The target is a VOC domain-containing protein from a bacterium, a member of the vicinal oxygen chelate superfamily, which also includes the glyoxalases. Its sequence, possibly one domain of a longer chain, reads: MIKEIVYELDPNHIGIIIPCEIKNKIEKDSGNFFVEDKIQGVSVCFVWDESMNIFKEYITQEGRAKNYKLGYNHICFDIDTHHEMRKLHKKILKSRLGVRLTLPEPSPTKQCNIVTFYKILGLGIVEFNILD

The binder is a nanobody, a single antibody domain that reaches its target mainly through three loops, CDR1 to CDR3. The starting design reads: QVQLVESGGGLAKPGGSLRLSCVATGTIVSNNTVGWYRQAPGKDRELVAEIAPLGGIDYADSVKGRFTISRDDAKNAVYLQMSDLKSEDTAVYYCNIKVIIDGEEDDYTADYWGQGTRVTVSS

Folding the sequences together gives this model.
Amino acid sequence: MIKEIVYELDPNHIGIIIPCEIKNKIEKDSGNFFVEDKIQGVSVCFVWDESMNIFKEYITQEGRAKNYKLGYNHICFDIDTHHEMRKLHKKILKSRLGVRLTLPEPSPTKQCNIVTFYKILGLGIVEFNILD
Amino acid sequence: QVQLVESGGGLAKPGGSLRLSCVATGTIVSNNTVGWYRQAPGKDRELVAEIAPLGGIDYADSVKGRFTISRDDAKNAVYLQMSDLKSEDTAVYYCNIKVIIDGEEDDYTADYWGQGTRVTVSS
């Protein structure tokens, strides 16, 4: 069931909510810098994790994320086209395993293009990054 | 089939407090953007506060620091705690939920509204 929803999709990143006070430590340890999202009032940093073979998206607990729970927030998968996303959407609804939480919208980050969020039974919050 | 029932409005003095409640049926509050709008006489309806499904909260500048929105997933309800009330807060307050509708080609958002609850702040 979970396998059928994300079968053969490439993972993009996992989103992780962090306290603002550890921003500098993450920058020092990773060599990457946080980029401010003034619209949402957060700062974001993507760091490659070799042990997990995935990007970690660190998100500061501030602005619109002020009330988010610290720690792991979501997993994101790449999907090639809007057409493929639409097919997957219908599959998710037909299986009654999930619900769409947001309409597709431009990502504020360069890591992603057009993103949409779902709540999926057994996976929690799942983001799909539509590449076309 | 989606229904929203507001309560908690009434008369308050400047500096006072009120708590508005909105109970939803026919949809799940935590899966949707839910919030409060208000409309004063002769003015357009304006956003007061809303909570997105992922937990993000937005407030109108005029109410930041004075109003707090919250939701109770078990009761399928949304609340607006109003503090330090001012005469300019006098309005009819409407509960709103934005439900994503699966369309043929594209999904879209449909707004559902309660009938409103009146808040009057008189000096």

Residues in both chains are numbered sequentially along the sequences shown, not by an antibody scheme. Everything that follows, structures and binding effects alike, comes from calculation; none of it has been measured in a laboratory.

In the model, the starting design sits across a surface with two characters. One part is basic, with the target's Arg64, Arg86, Lys90, Arg100 and Lys119 alongside His89. The other is apolar, built from the target's Leu101, Leu103, Phe117 and Ile125. In CDR1, Asn31 hydrogen-bonds to the target's Lys119. In CDR2, Pro53 rests on Leu101, Leu54 lies against Phe117 and Ile125, and Asp58 forms a salt bridge with Arg64. In CDR3, Ile100 covers the stretch from Arg100 to Leu103, while Asp102 and Asp107 both pair with Arg86 and hydrogen-bond to His89. Asp107 also pairs with Arg100, and the backbone of Gly103 hydrogen-bonds to Arg86. Each variant below is compared with the working design, meaning the best one so far.

The first variant places leucine in place of Ala52, in CDR2. It is predicted to strengthen binding by a large margin, and it becomes the working design. Ala52 makes only slight contact with the target's Arg64, whereas Leu52 packs against it. The likely reason is size: the longer apolar side chain covers more of the arginine. In CDR3, Asp102 trades its salt bridge with Arg86 for one with Arg100.

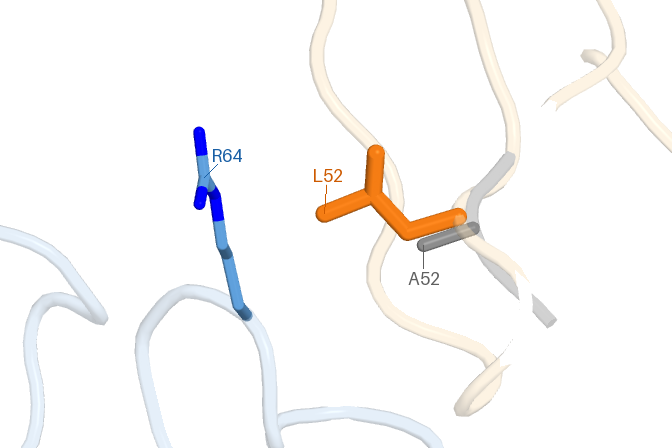
Leucine in place of Ala52, near the target's Arg64, with the old side chain gray, the new one orange and the target's residue blue. Dashes in these pictures mark polar contacts in a single prediction; the discussion ignores those that don't recur across predictions.

Two swaps come together in the next variant: isoleucine in place of Asp58, in CDR2, and isoleucine in place of Thr109, in CDR3. The pair outperforms the working design in silico, and both swaps are carried forward. Asp58 holds a salt bridge with the target's Arg64; Ile58 gives up that charge pairing and packs on the same arginine. Thr109 has little contact with the target's Leu103, which Ile109 now covers. An apolar side chain plausibly suits Leu103 better than threonine does, but the two contributions cannot be separated. Asp102 returns to Arg86, and Ile100 packs on Arg100 and Leu101.

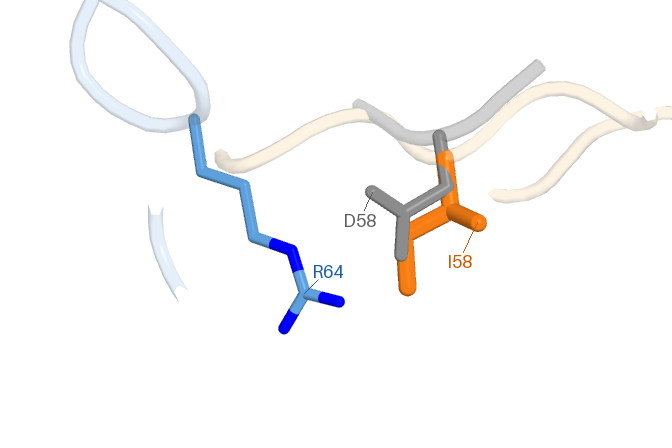
Isoleucine in place of Asp58, near the target's Arg64.

Aspartate in place of Leu54, in CDR2, is predicted to weaken binding greatly, so the working design stands. There, Leu54 packs on the target's Phe117 and Ile125, and its backbone hydrogen-bonds to Tyr68. For Asp54 the modelling settles on no reliable placement. A charged side chain is probably a poor match for this apolar patch.

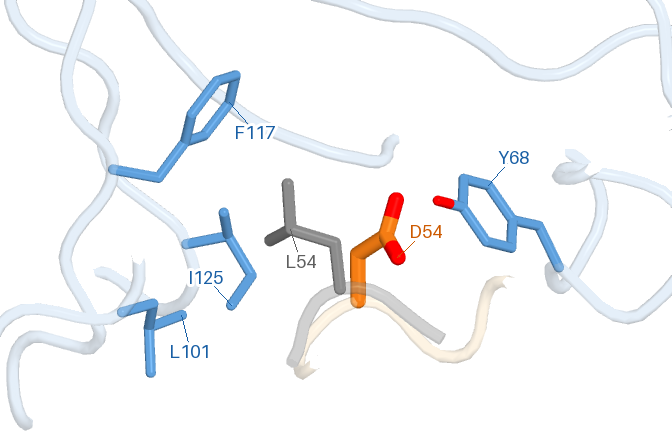
Aspartate in place of Leu54, laid onto the earlier design's pose, near the target's Tyr68, Leu101, Phe117 and Ile125.

Glutamine in place of Asp102, in CDR3, leaves predicted binding about the same and is not adopted. Asp102 pairs with the target's Arg86 and Lys90, hydrogen-bonds to His89 and packs on Leu93; Gln102 keeps only the packing. The binder's Asp106 gains a salt bridge with Arg86, which may offset part of the loss, although the hydrogen bonds from Gly103's backbone also disappear. The contacts alone do not explain so even a result.

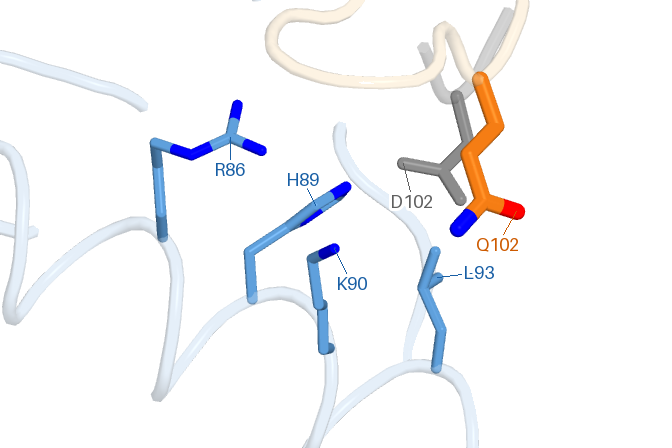
Glutamine in place of Asp102, near the target's Arg86, His89, Lys90 and Leu93.

Leucine in place of Ile57, in CDR2, makes no clear difference in silico, and Ile57 stays. Either residue only grazes the target's Arg64 and Asn67. The two side chains are equally large and equally apolar, so a neutral result is unsurprising.

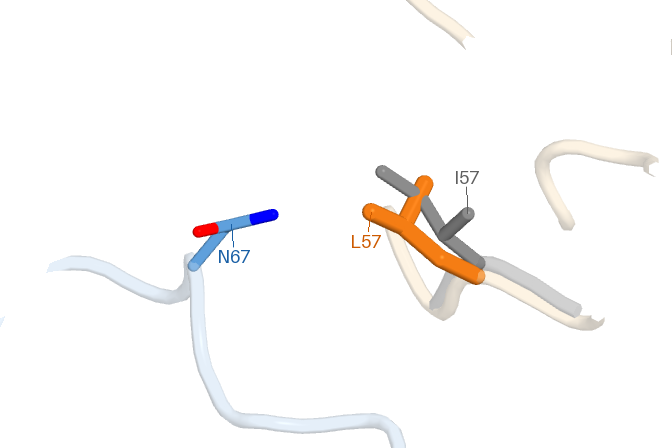
Leucine in place of Ile57, near the target's Asn67.

Leucine in place of Gly55, also in CDR2, underperforms the working design in silico and is dropped. Gly55 lies lightly against the target's Arg64 and Tyr68. Leu55 packs on Tyr68, and neighbouring Leu54 gains contact with Leu101, yet the prediction is worse. The added contacts do not explain this; one possibility is that the larger side chain is hard to accommodate here.

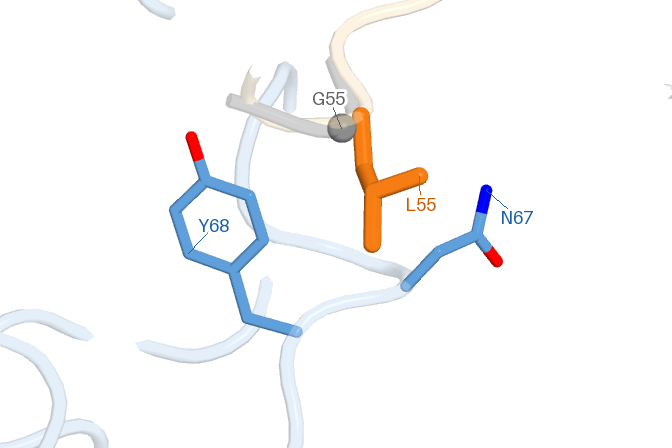
Leucine in place of Gly55, near the target's Asn67 and Tyr68.

The following variant pairs glutamate in place of Asn31, in CDR1, with tryptophan in place of Gly103, in CDR3. Together they are predicted to weaken binding greatly, and neither is kept. In the working design, Asn31 packs on the target's Val99 and hydrogen-bonds to Lys119, while Gly103 offers backbone hydrogen bonds to Arg86 and Lys90. Neither new residue finds a dependable position. Replacing glycine with the bulkiest side chain may disturb the loop, but this variant cannot show which swap does the harm.

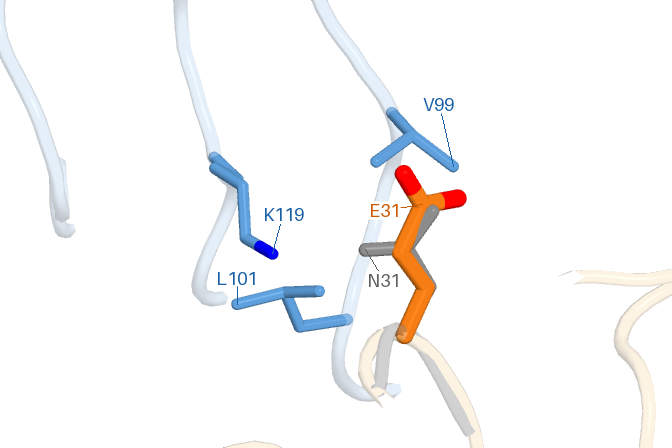
Glutamate in place of Asn31, laid onto the earlier design's pose, near the target's Val99, Leu101 and Lys119.

Asparagine in place of Gly56, in CDR2, is also predicted to weaken binding by a wide margin, leaving the working design unchanged. Gly56 makes only light contact with the target's Arg64 and Tyr68, and the model gives Asn56 no trustworthy placement. Little contact is at stake, so the trouble may lie in fitting any side chain at this point.

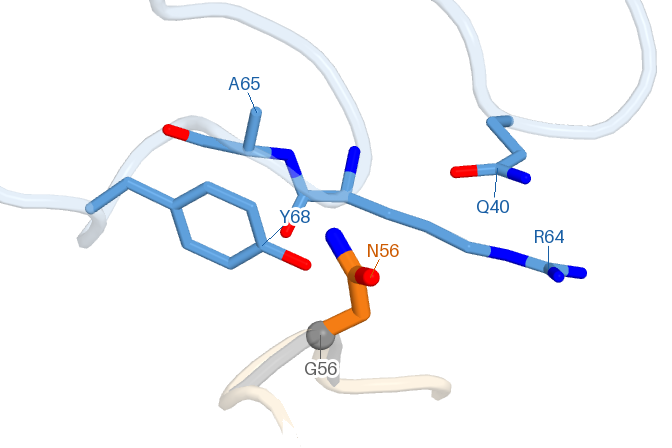
Asparagine in place of Gly56, laid onto the earlier design's pose, near the target's Gln40, Arg64, Ala65 and Tyr68.

Serine in place of Gly55 and asparagine in place of Asp102 are tried as a pair. The variant falls far behind the working design in silico and is rejected. Ser55 gains hydrogen bonds to the target's Leu101, backbone to backbone, and to its Glu105. Asn102, however, keeps no steady contact with the target, and the whole pose shifts: Ile58 leaves Arg64, and Ile100 leaves Arg100. Asn102 lacks the charge of aspartate, but so does the glutamine that proves neutral here, so lost charge alone is not a sufficient account. The two swaps remain entangled.

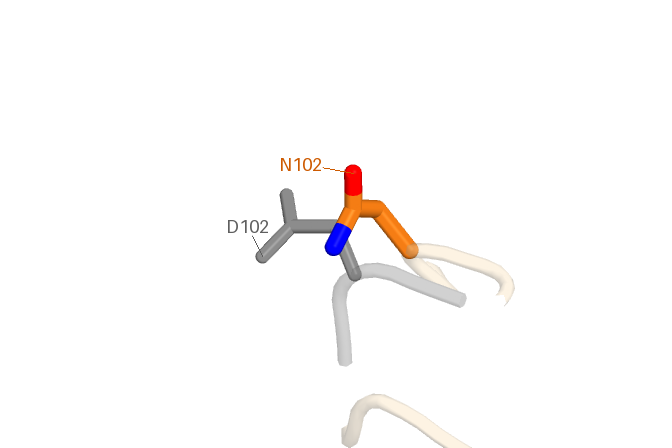
Asparagine in place of Asp102, with the old binder laid onto the new pose and no target residue close enough to be drawn.

Valine in place of Pro53, in CDR2, is predicted to bind about as well as the working design, which is retained. Both residues pack on the target's Leu101, consistent with one modest apolar side chain standing in for another. Elsewhere, Asp102 moves its salt bridge from Arg86 and Lys90 to Arg100, and Leu54 loses Ile125, with no clear net effect.

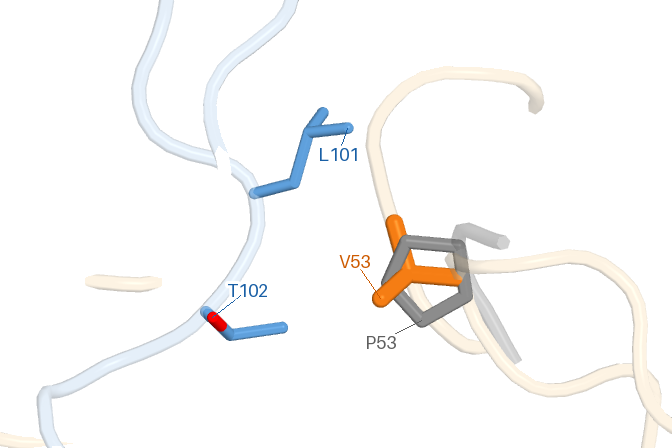
Valine in place of Pro53, near the target's Leu101 and Thr102.

Serine in place of Gly55 appears again, now with phenylalanine in place of Ile100, in CDR3. This variant is predicted to weaken binding greatly, and the working design holds. Ser55 makes the same hydrogen bonds to the target's Leu101 and Glu105 as before. Ile100 normally spans Arg100 to Leu103, but Phe100 packs on Lys119, Ile120 and Leu121 in a different pose. The larger aromatic ring may not fit the original site, though the serine could equally contribute.

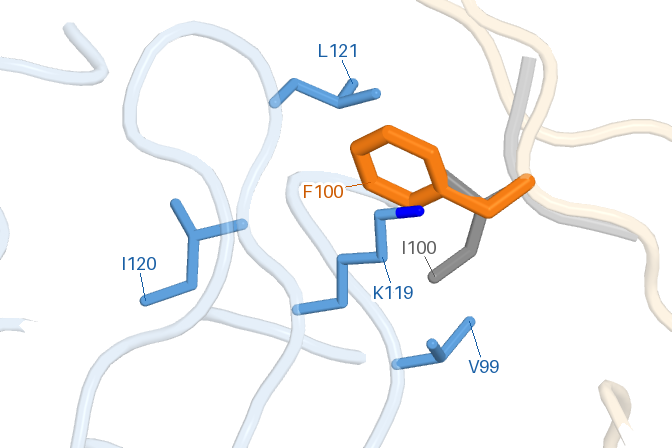
Phenylalanine in place of Ile100, with the old binder laid onto the new pose, near the target's Val99, Lys119, Ile120 and Leu121.

Another pair puts phenylalanine in place of Leu54 and isoleucine in place of Asp107, in CDR3. It underperforms heavily in silico, and neither swap is taken up. Leu54 sits against the target's Phe117 and Ile125; Asp107 forms salt bridges with Arg86 and Arg100 and also contacts His89. Neither replacement is placed with any certainty. Isoleucine cannot form those salt bridges, which may matter, but the effect of the phenylalanine is not isolated.

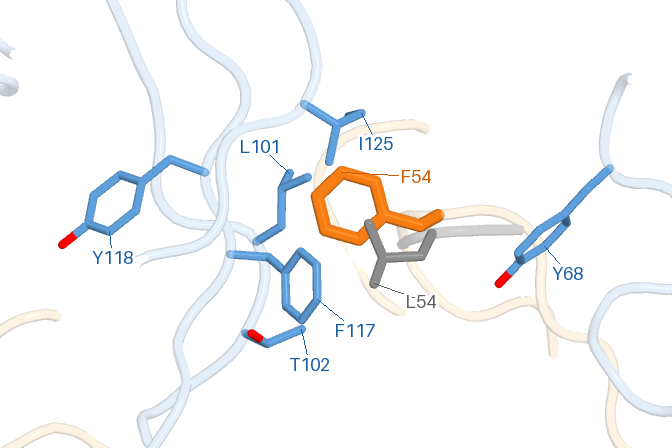
Phenylalanine in place of Leu54, laid onto the earlier design's pose, near the target's Tyr68, Leu101, Thr102, Phe117, Tyr118 and Ile125.

Glutamate in place of Tyr108, in CDR3, is predicted to weaken binding, and Tyr108 remains. The tyrosine has only a light contact with the target's Leu103, and Glu108 has no steady one. Around it, Ile100 loses Leu101, and Asp102 loses its salt bridges with Arg86 and Lys90. A charged side chain is presumably less at ease beside a leucine.

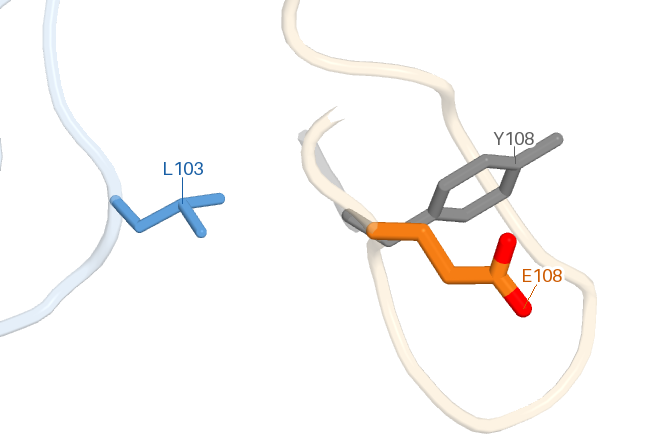
Glutamate in place of Tyr108, near the target's Leu103.

Valine in place of Gly56 is predicted to weaken binding greatly and goes no further. Val56 does pack on the target's Arg64 and Tyr68, but Ile58 loses Arg64, and Ile100 loses Arg100 and Leu101. Asparagine at this position fares just as poorly, so bulk, rather than polarity, is the likelier problem.

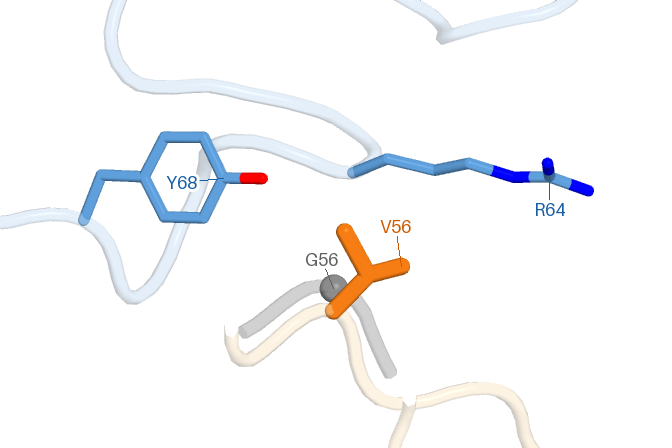
Valine in place of Gly56, near the target's Arg64 and Tyr68.

Tryptophan in place of Gly55 falls far short of the working design in silico, and the glycine stays. Trp55 packs on the target's Gln40 and Arg64, and its backbone hydrogen-bonds to Tyr68. More contact again fails to bring a better prediction, which fits the idea that a large side chain is poorly tolerated here.

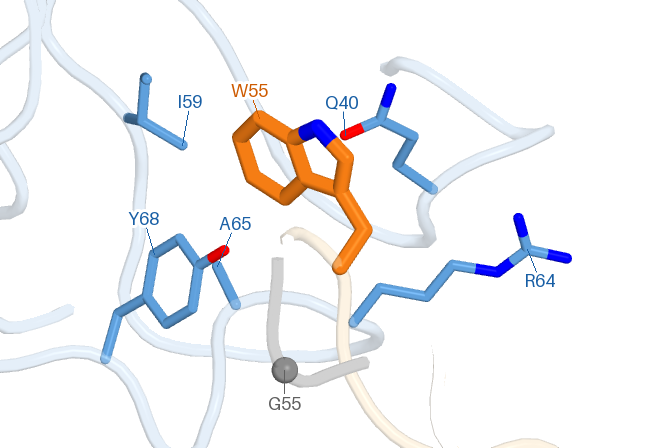
Tryptophan in place of Gly55, with the old binder laid onto the new pose, near the target's Gln40, Ile59, Arg64, Ala65 and Tyr68.

Aspartate in place of Asn31 is combined with isoleucine in place of Leu54. The variant is predicted to weaken binding greatly, so the working design is left as it is. Asp31 forms a salt bridge with the target's Lys119, replacing the hydrogen bond and the packing on Val99. Ile54 still packs on Phe117 but loses Ile125 and the backbone hydrogen bond to Tyr68. The new charge pairing evidently does not rescue the pair, and the loss cannot be assigned to either swap.

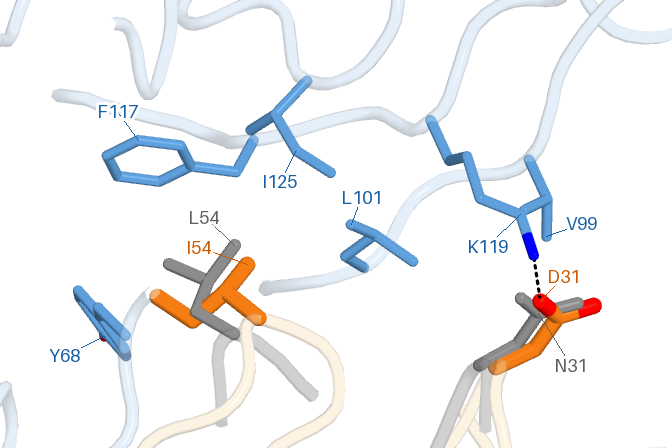
Isoleucine in place of Leu54 and aspartate in place of Asn31, near the target's Tyr68, Val99, Leu101, Phe117, Lys119 and Ile125.

The best design overall therefore carries three swaps, Leu52, Ile58 and Ile109, and is predicted to bind far more strongly than the starting design. Its sequence reads: QVQLVESGGGLAKPGGSLRLSCVATGTIVSNNTVGWYRQAPGKDRELVAEILPLGGIIYADSVKGRFTISRDDAKNAVYLQMSDLKSEDTAVYYCNIKVIIDGEEDDYIADYWGQGTRVTVSS

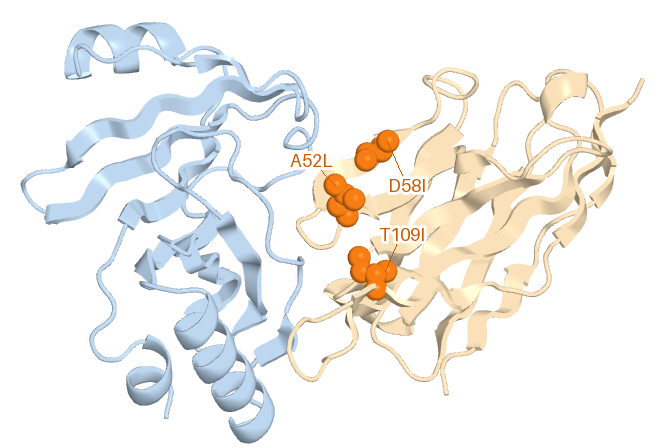
The whole final complex, with the target pale blue, the binder pale orange and the side chains that differ from the start shown as orange spheres.

Taken together, the predictions favor a binder that answers both characters of this surface. Against the target's Arg64, they favor apolar side chains at 52 and 58; the gain at 52 is isolated, whereas that at 58 arrives together with Ile109, which covers Leu103. Position 54 calls for an apolar residue against Phe117 and Ile125. Aspartate is clearly disfavored there, while phenylalanine and isoleucine are tested only alongside other swaps. Position 53 accepts proline or valine against Leu101, and 57 accepts isoleucine or leucine.

In CDR3, Ile100 supplies apolar cover from Arg100 to Leu103, and Asp102 and Asp107 face the basic residues. The acid at 102 is not strictly required, since glutamine does about as well in silico; the case for Asp107 rests on its contacts and one paired variant. Glutamate is best avoided at 108. Glycine is favored at 55 and especially at 56, where both side chains tried are strongly disfavored. Keeping Asn31, Ile100 and Gly103 is the cautious choice, because their replacements fail only in combination. The broader lesson is that an added contact is no guarantee of a better prediction: at 55 and 56, larger side chains touch more of the target and still score as weaker predicted binders.